Designing a minibinder against a Bacteroidales FHA domain

This site posed a problem of mixed chemistry. Aromatic and aliphatic side chains lay beside acidic ones, among strands with backbone groups available for hydrogen bonding. A binder had to cover the nonpolar surface while finding partners for the polar groups it took away from water. The target was an FHA domain-containing protein from Bacteroidales, possibly just one domain of it, and the minibinder had 65 residues. Every structure and binding outcome here was predicted by computer, and none was measured.

Target sequence: MPDEIVAPVAATEEEWYDEDEIPCCTLRPISLPSEREMTEKVYDEGAEVYLSRQNTVSHDTTIDDEEQACLFFSDGHWFIEDRSSDNSTYVHAGAGIKLEPGDIIRMGDRLFEFNIKSRKQ

Starting binder: SIFLEKLRNPDKRETVVTKKGITIITEISTIELEDGETLTIIITTIIFPDGEVWANMRRQITKNN

Predicted starting complex, target first:
């Protein structure tokens, strides 16, 4: 029977999640003064979002082209895990890895503003 | 949850302060998973002299045995 603890999300102990119940998250790349303004990207991939150059800032070679980071939803909160080979994913401000709307994330040399987007608008 | 518990109370914590006054805190925790695997969580916090704080987390899964 299907009552095992295996969940469709990254969370392992506290509750089962349906992917439709997980809010989307967004990243807005912070443009340098010499750059065109870059727009917010919405990630609607469920409990785990794997980030690379291609799905963040495709021309920024400081971001890993295969695996830079993983955004994951666990225990009712978003977190970010660095997966880069050079340990280049950081969160600005406070206790670190638990993300709140408006937090600043650094991946490579690029800054991003993190936000959460409700599925029910 | 055991994940949040480990974030609040890591298994190991080491702190280094550099000559320039930068504080580096490394916290390491392990969690036994159901599949005979171990999840290792490594959190690095960097505190600059002006009070700016940056944090990094890595997760590693290793197989027992």
């Amino acid at each position: 029977m299907p009552d095992e603890i295996v969940a469709p999300v990254a969370a392992t102990e506290e509750e089962w999640y349906d992917e439709d119940e997980i809010p989307c998250c967004t990243l807005r790349p912070i443009s340098l003064p010499s750059e065109r303004e870059m727009t917010e990207k919405v990630y609607d991939e469920g409990a785990e979002v794997y980030l690379s150059r291609q799905n963040t800032v495709s021309h920024d070679t400081t971001i890993d082209d295969e695996e830079q980071a993983c955004l994951f939803f666990s225990d009712g909160h978003w977190f970010i895990e660095d997966r880069s080979s050079d340990n280049s994913t950081y969160v600005h401000a406070g206790a670190g890895i638990k993300l709140e709307p408006g937090d600043i994330i650094r991946m490579g040399d690029r800054l991003f503003e993190f936000n959460i987007k409700s599925r029910k608008q | 949850s055991i994940f949040l518990e480990k974030l609040r109370n890591p298994d190991k914590r080491e702190t280094v302060v550099t000559k320039k006054g930068i504080t580096i805190i490394t916290e390491i925790s392990t969690i036994e998973l159901e599949d005979g695997e171990t999840l290792t969580i490594i959190i690095t916090t960097i505190i600059f002299p002006d009070g700016e704080v940056w944090a990094n987390m890595r997760r590693q899964i290793t197989k027992n045995n």

The binder met the target mainly through its first helix and fourth strand. Each trial was made on, and compared with, the best design so far, called the template.

Trial 1. W54Y and R59H changed the binder's fourth strand. W54 had rested against target Y90, V91, H92 and R106, while R59 had touched F72 and held E81 through a salt bridge and a backbone hydrogen bond. The variant ranked lower and was dropped. It had no reliable placement on the target. Tyrosine's smaller ring or histidine's shorter reach and mostly neutral state could have been responsible.

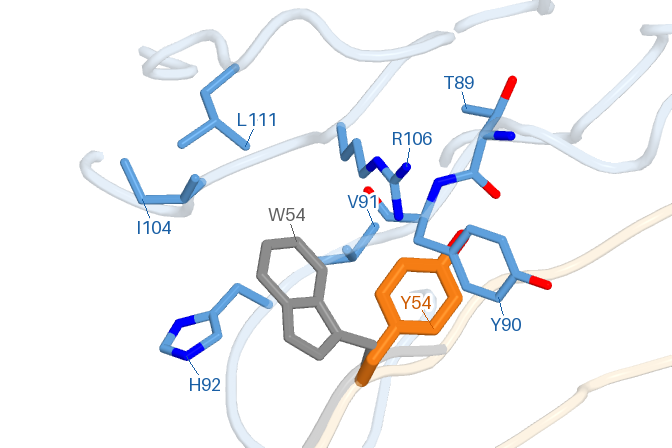
W54Y near target Y90, V91, H92 and R106, with the old side chain gray, the new one orange and target residues blue. Each close-up shows one of several predicted models, with close polar atoms joined by dashes; the text follows the consensus of the predictions, so the two can differ.

Trial 2. N56F replaced a fourth-strand asparagine that lay against target D82 and Y90 and hydrogen-bonded to D82 and the T89 backbone. Computed binding went down, and the template stood. The complex could not be modelled with confidence. Phenylalanine probably crowded these polar groups while offering them no hydrogen bonds.

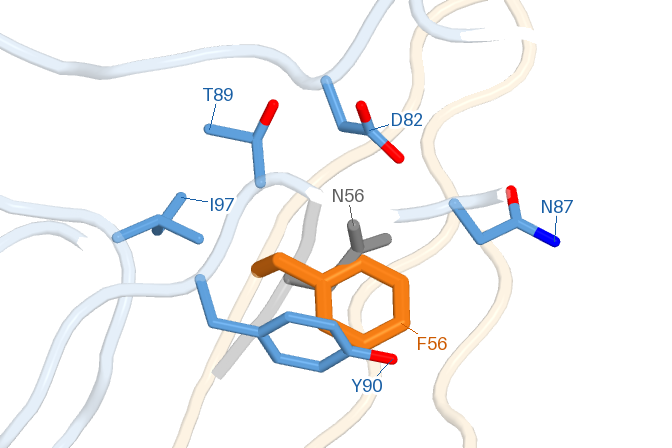
N56F with target D82, T89 and Y90.

Trial 3. V53T altered a fourth-strand residue whose only contact was a backbone hydrogen bond with target A93. The variant was expected to be a stronger binder and became the template. T53 kept that bond and also leaned on A93, while binder W54 gained target L111. Threonine shares valine's strand-friendly branching, and its hydroxyl may have better suited the edge of the interface.

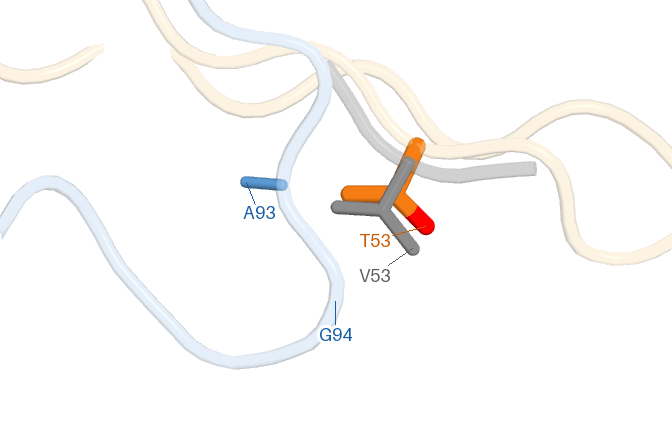
V53T beside target A93 and G94.

Trial 4. A55L enlarged a residue in the middle of the same strand, where alanine paired its backbone with target V91. The variant ranked far lower and was discarded. No dependable binding arrangement emerged. Leucine may have been hard to accommodate with the two backbones so close together.

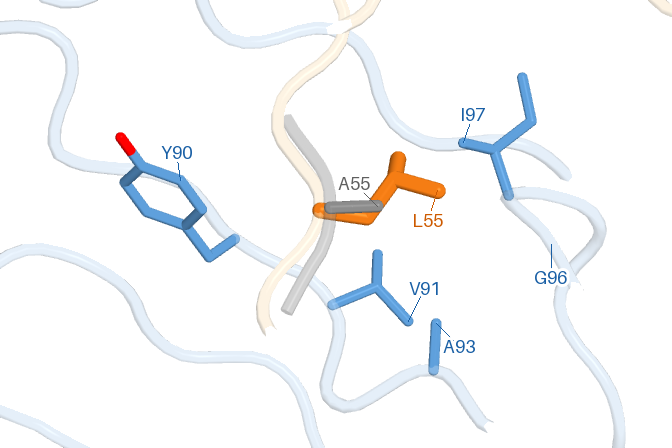
A55L among target V91, A93, G96 and I97.

Trial 5. F3V changed the first helix, where phenylalanine had nestled against target F72 and F79. Computed binding fell sharply, so F3 stayed. The binder's position became uncertain. Valine was probably too short to reach the aromatic patch, and its branching near the backbone also suits helices poorly.

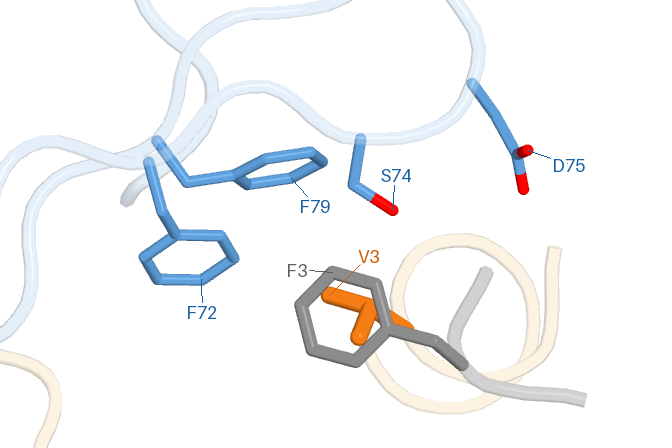
F3V facing target F72 and F79.

Trial 6. I46L and R58K were made together. I46, in the third strand, had touched target Y90. R58, in the fourth, had formed a salt bridge with D82 and hydrogen bonds with N87 and the S84 backbone. The pair was predicted to be helpful and entered the template. Both new residues kept those contacts, although binder R59 lost its backbone bond to E81. The changes preserved nonpolar character and positive charge respectively, but the contacts did not explain the gain or show which change produced it.

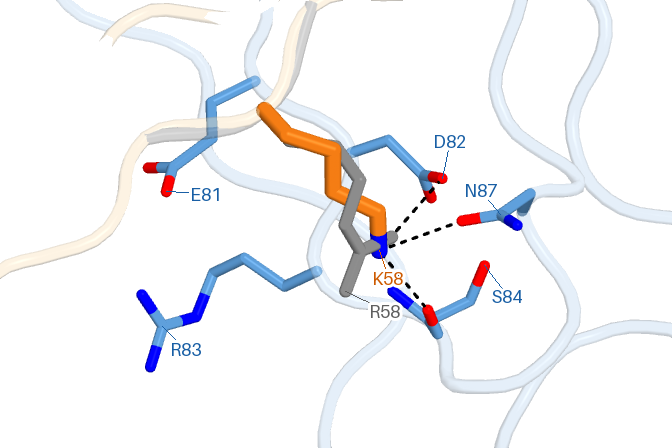
R58K with target D82, S84 and N87.

Trial 7. L4M changed a helix residue that lay against target D75, and T18D a first-strand residue with no lasting target contact. This variant ranked higher, and both changes were carried forward. M4 touched F79 as well as D75, while D18 stayed off the interface. Flexible methionine may have reached the aromatic patch more easily, though an indirect effect of D18 could not be excluded.

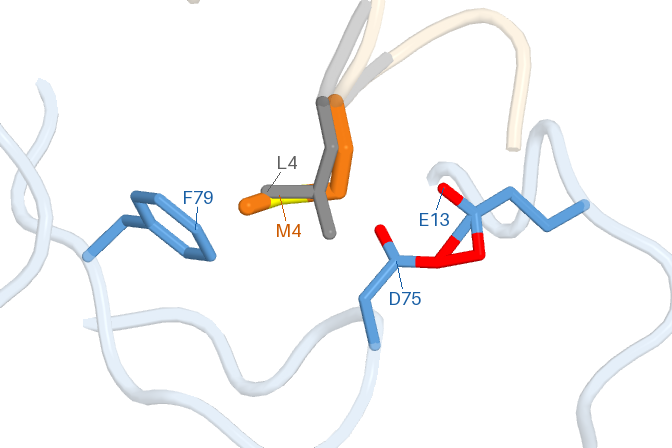
L4M near target D75 and F79.

Trial 8. F3L replaced the helix ring that met target F72 and F79, while T45R changed a third-strand residue with no persistent contact. The pair was predicted to be harmless, but brought no gain and was not kept. L3 retained only F79, and R45 grazed G96. Along the helix, S1 settled against D75, M4 traded D75 for K98, and L7 lost a contact with I97. Leucine apparently covered enough of the patch where the shorter valine had not, although R45 might have offset a loss.

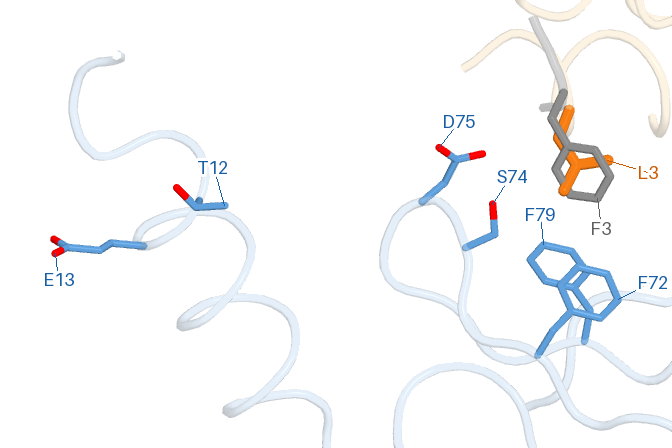
F3L beside target F72, D75 and F79.

Trial 9. L7V shortened a helix side chain that spanned target F79 and I97. A weaker binder was expected, and the template kept leucine. V7 still touched I97 but no longer F79, suggesting that this position needed enough length to reach both.

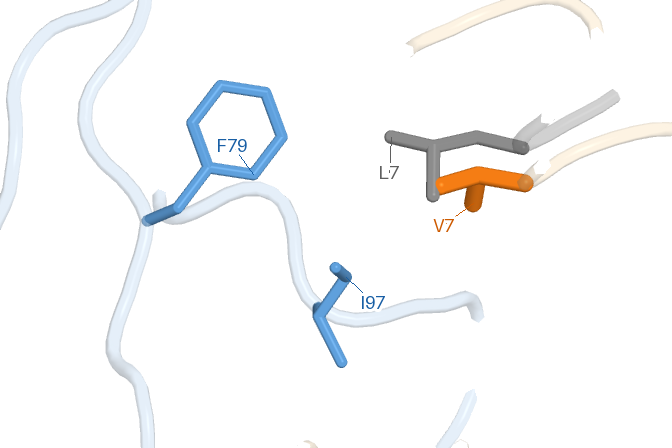
L7V with target F79 and I97.

Trial 10. L7K put a charge on the same leucine's position against target F79 and I97. It came with I61T, at a fourth-strand position without a stable target contact. Computed binding dropped steeply, and neither change was kept. The model gave no trustworthy complex. Burying lysine's charge against nonpolar residues was the likelier cause, though the two changes were not separated.

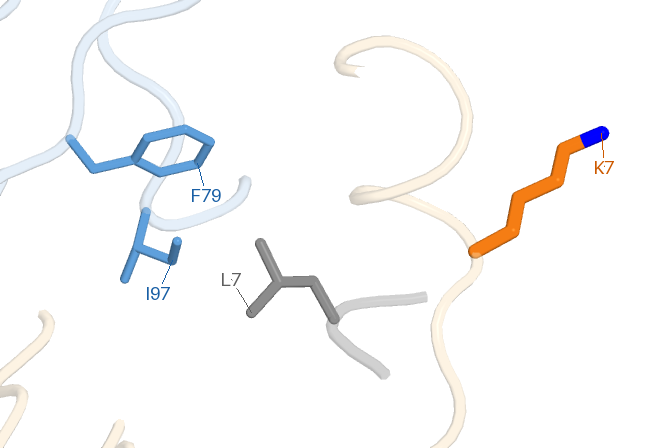
L7K near target F79 and I97.

Trial 11. W54S exchanged the fourth strand's large ring for a small polar side chain. The tryptophan had covered target Y90, V91, H92, R106 and L111. The change was predicted to be very harmful and was rejected. The binder no longer had a well-defined position. Serine presumably left most of this broad surface uncovered, which also fitted the result with the smaller ring in trial 1.

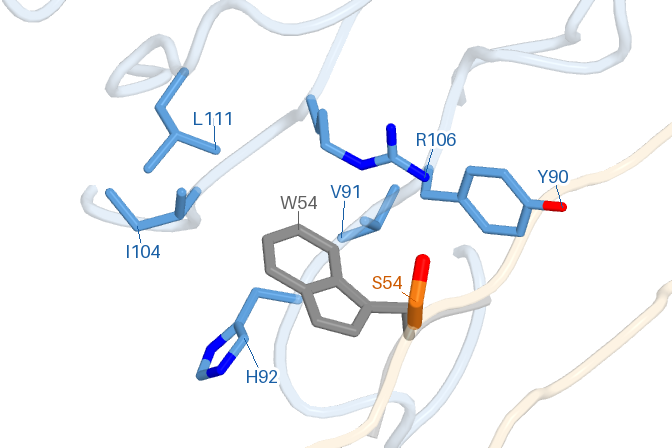
W54S with target Y90, V91, H92, R106 and L111.

Trial 12. L46Y changed the third-strand contact with target Y90. Its companion, M57V, changed a fourth-strand residue that touched F72, F79 and I97 and paired its backbone with D82. The variant ranked far below the template and was set aside. Its docking was unreliable. Tyrosine may have crowded Y90, or valine may have left a gap at the aromatic patch.

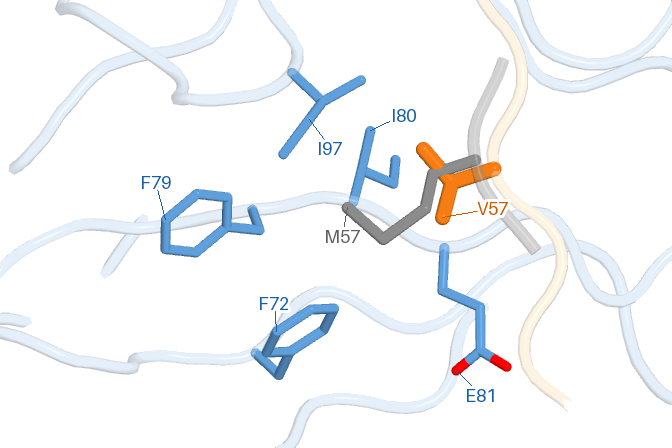
M57V among target F72, F79 and I97.

Trial 13. M4R replaced the helix methionine lying against target D75 and F79. The variant was expected to be a much weaker binder, so M4 remained. R4 only brushed D75, formed no salt bridge and lost F79. Elsewhere, binder M57 gained E81 and binder I43 lost I97. Despite the nearby acid, this position seemed to favor nonpolar packing, which leucine and methionine had both supplied.

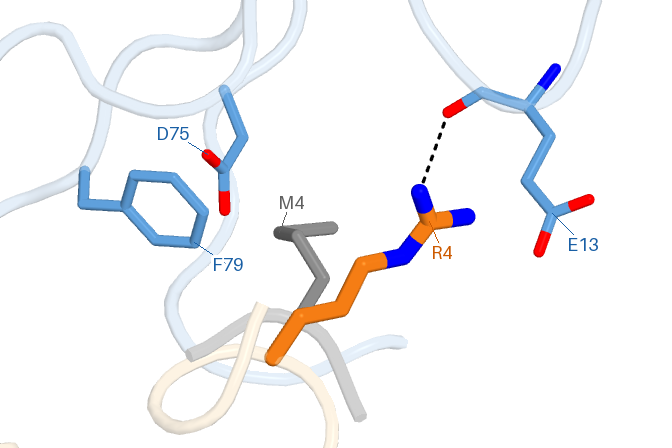
M4R beside target D75 and F79.

Trial 14. I61F introduced a ring late in the fourth strand, where isoleucine had made no lasting contact with the target. Computed binding was about the same, and the template was unchanged. F61 also failed to engage the target, so its extra nonpolar surface probably had nothing to contribute.

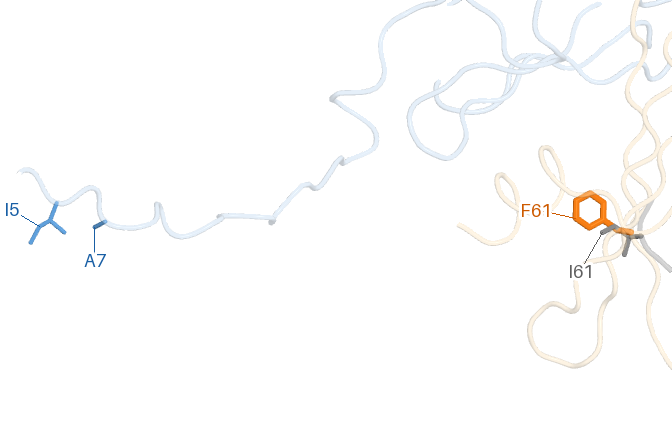
I61F with target I5 and A7.

Trial 15. I2L changed a helix residue outside the interface, and A55I enlarged the alanine whose backbone paired with target V91. The pair ranked lower and was not adopted. L2 remained out of contact, whereas I55 kept the backbone bond and added contacts with A93, G96 and I97. Taken with A55L, this suggested that bulk here was costly, perhaps less so for strand-friendly isoleucine. I2L could also have contributed.

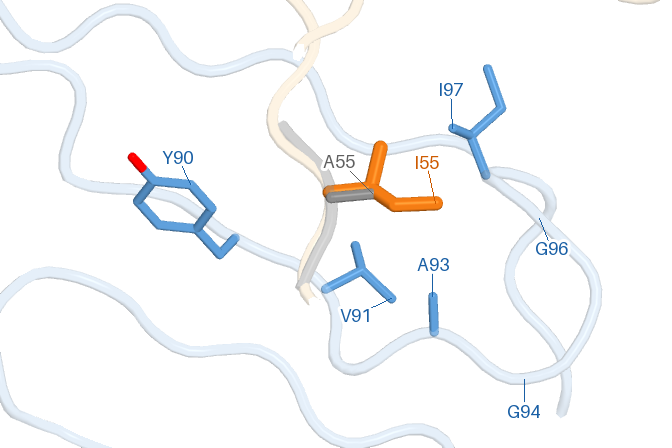
A55I among target V91, A93, G96 and I97.

Trial 16. M57L replaced the fourth-strand methionine that touched target F72, F79 and I97 and shared a backbone hydrogen bond with D82. Computed binding went up, making this the new template. L57 kept F72 and the backbone bond, gave up F79 and I97, and met E81. The contacts alone did not explain the gain. Leucine may have fitted with less loss of flexibility than methionine while still reaching farther than valine.

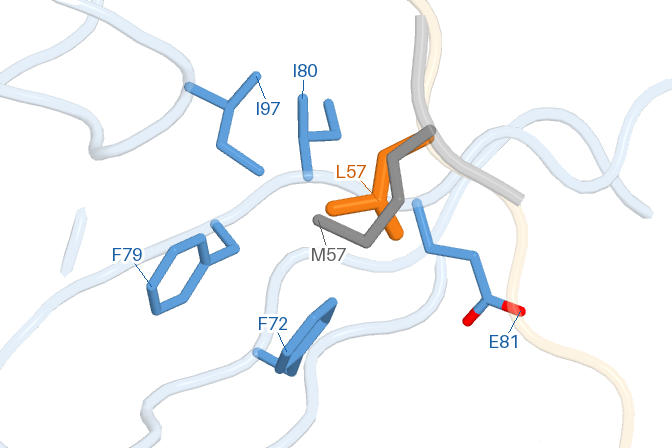
M57L with target F72, F79, E81 and I97.

Trial 17. I43K changed a third-strand residue resting on target I97. It was predicted to be harmful and was left out. K43 still touched I97, but binder L57 lost E81. Lysine's hydrocarbon stem could presumably stand in for part of isoleucine, at the cost of bringing a charge near a nonpolar contact.

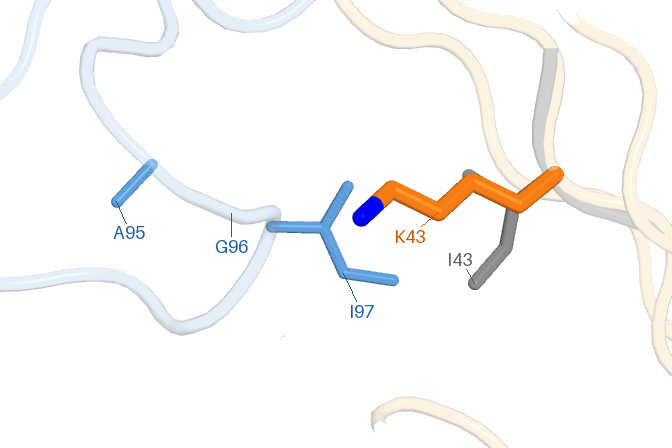
I43K near target G96 and I97.

Trial 18. K58L replaced the fourth-strand lysine that formed a salt bridge with target D82 and hydrogen bonds with N87 and the backbones of D82 and S84. The variant ranked much lower, and lysine stayed. No convincing complex was predicted. Leucine's side chain could offer neither the charge nor the hydrogen-bond donors that arginine and lysine had provided, which probably accounted for the loss.

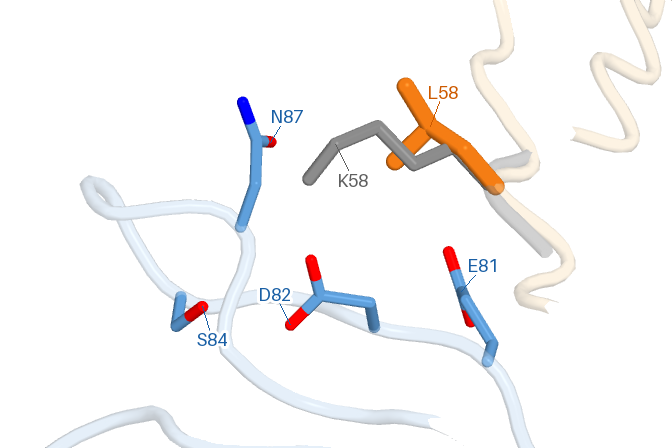
K58L with target D82, S84 and N87.

Trial 19. E52H and L57K both altered the fourth strand. E52 had touched and hydrogen-bonded to target H92, while L57 had lain against F72 and E81, its backbone bonded to D82. A far weaker binder was expected, and the template stood. The binding arrangement was left in doubt. Histidine may have partnered H92 poorly, or lysine may have been ill suited to the nonpolar patch around F72, even with E81 nearby.

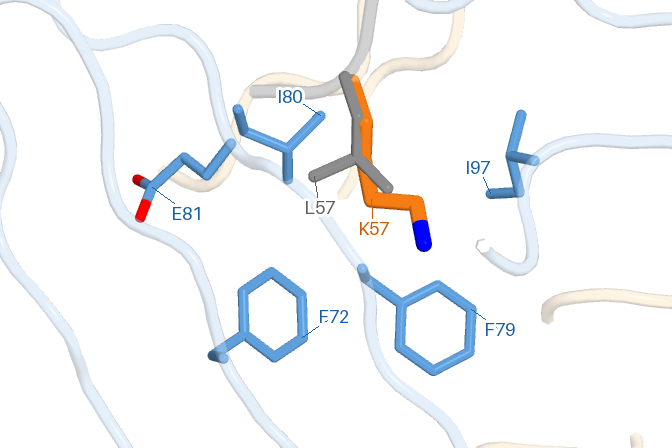
L57K among target F72, F79 and E81.

The best design overall was the template from trial 16, carrying L4M, T18D, I46L, V53T, M57L and R58K. It ranked far higher than the starting binder, and its interface was predicted with confidence.

Final binder: SIFMEKLRNPDKRETVVDKKGITIITEISTIELEDGETLTIIITTLIFPDGETWANLKRQITKNN

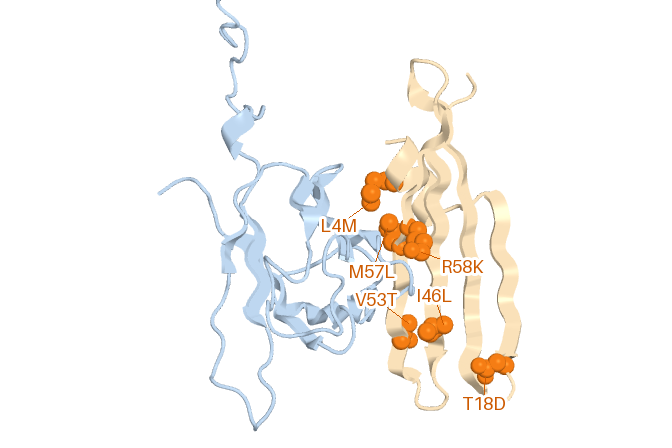
The whole final complex, with the target pale blue, the binder pale orange and side chains that differ from the start as orange spheres.

The predictions favored a binder whose fourth strand paired its backbone with target A93, V91 and D82, through positions 53, 55 and 57. Along that strand they favored threonine at 53, a broad tryptophan at 54 over Y90, V91, H92, I104, R106 and L111, a small alanine at 55, and leucine at 57 against F72. The polar part of the site was best met by asparagine at 56 and a positive hydrogen-bond donor at 58, both engaging D82. Binder E52 partnered H92, and R59 formed salt bridges with E48 and E81, though neither was tested alone.

Around target F72, F79 and I97, the predictions favored nonpolar side chains with enough reach: phenylalanine or perhaps leucine at binder position 3, leucine at 7 and isoleucine at 43. Methionine at 4, beside D75, and leucine at 46, against Y90, completed the packing, although each arrived with a second change. The things to avoid were shrinking positions 3, 7 or 54, adding bulk at 55, making 56 or 58 nonpolar, and placing positive charges at 4, 43 and probably 7 and 57.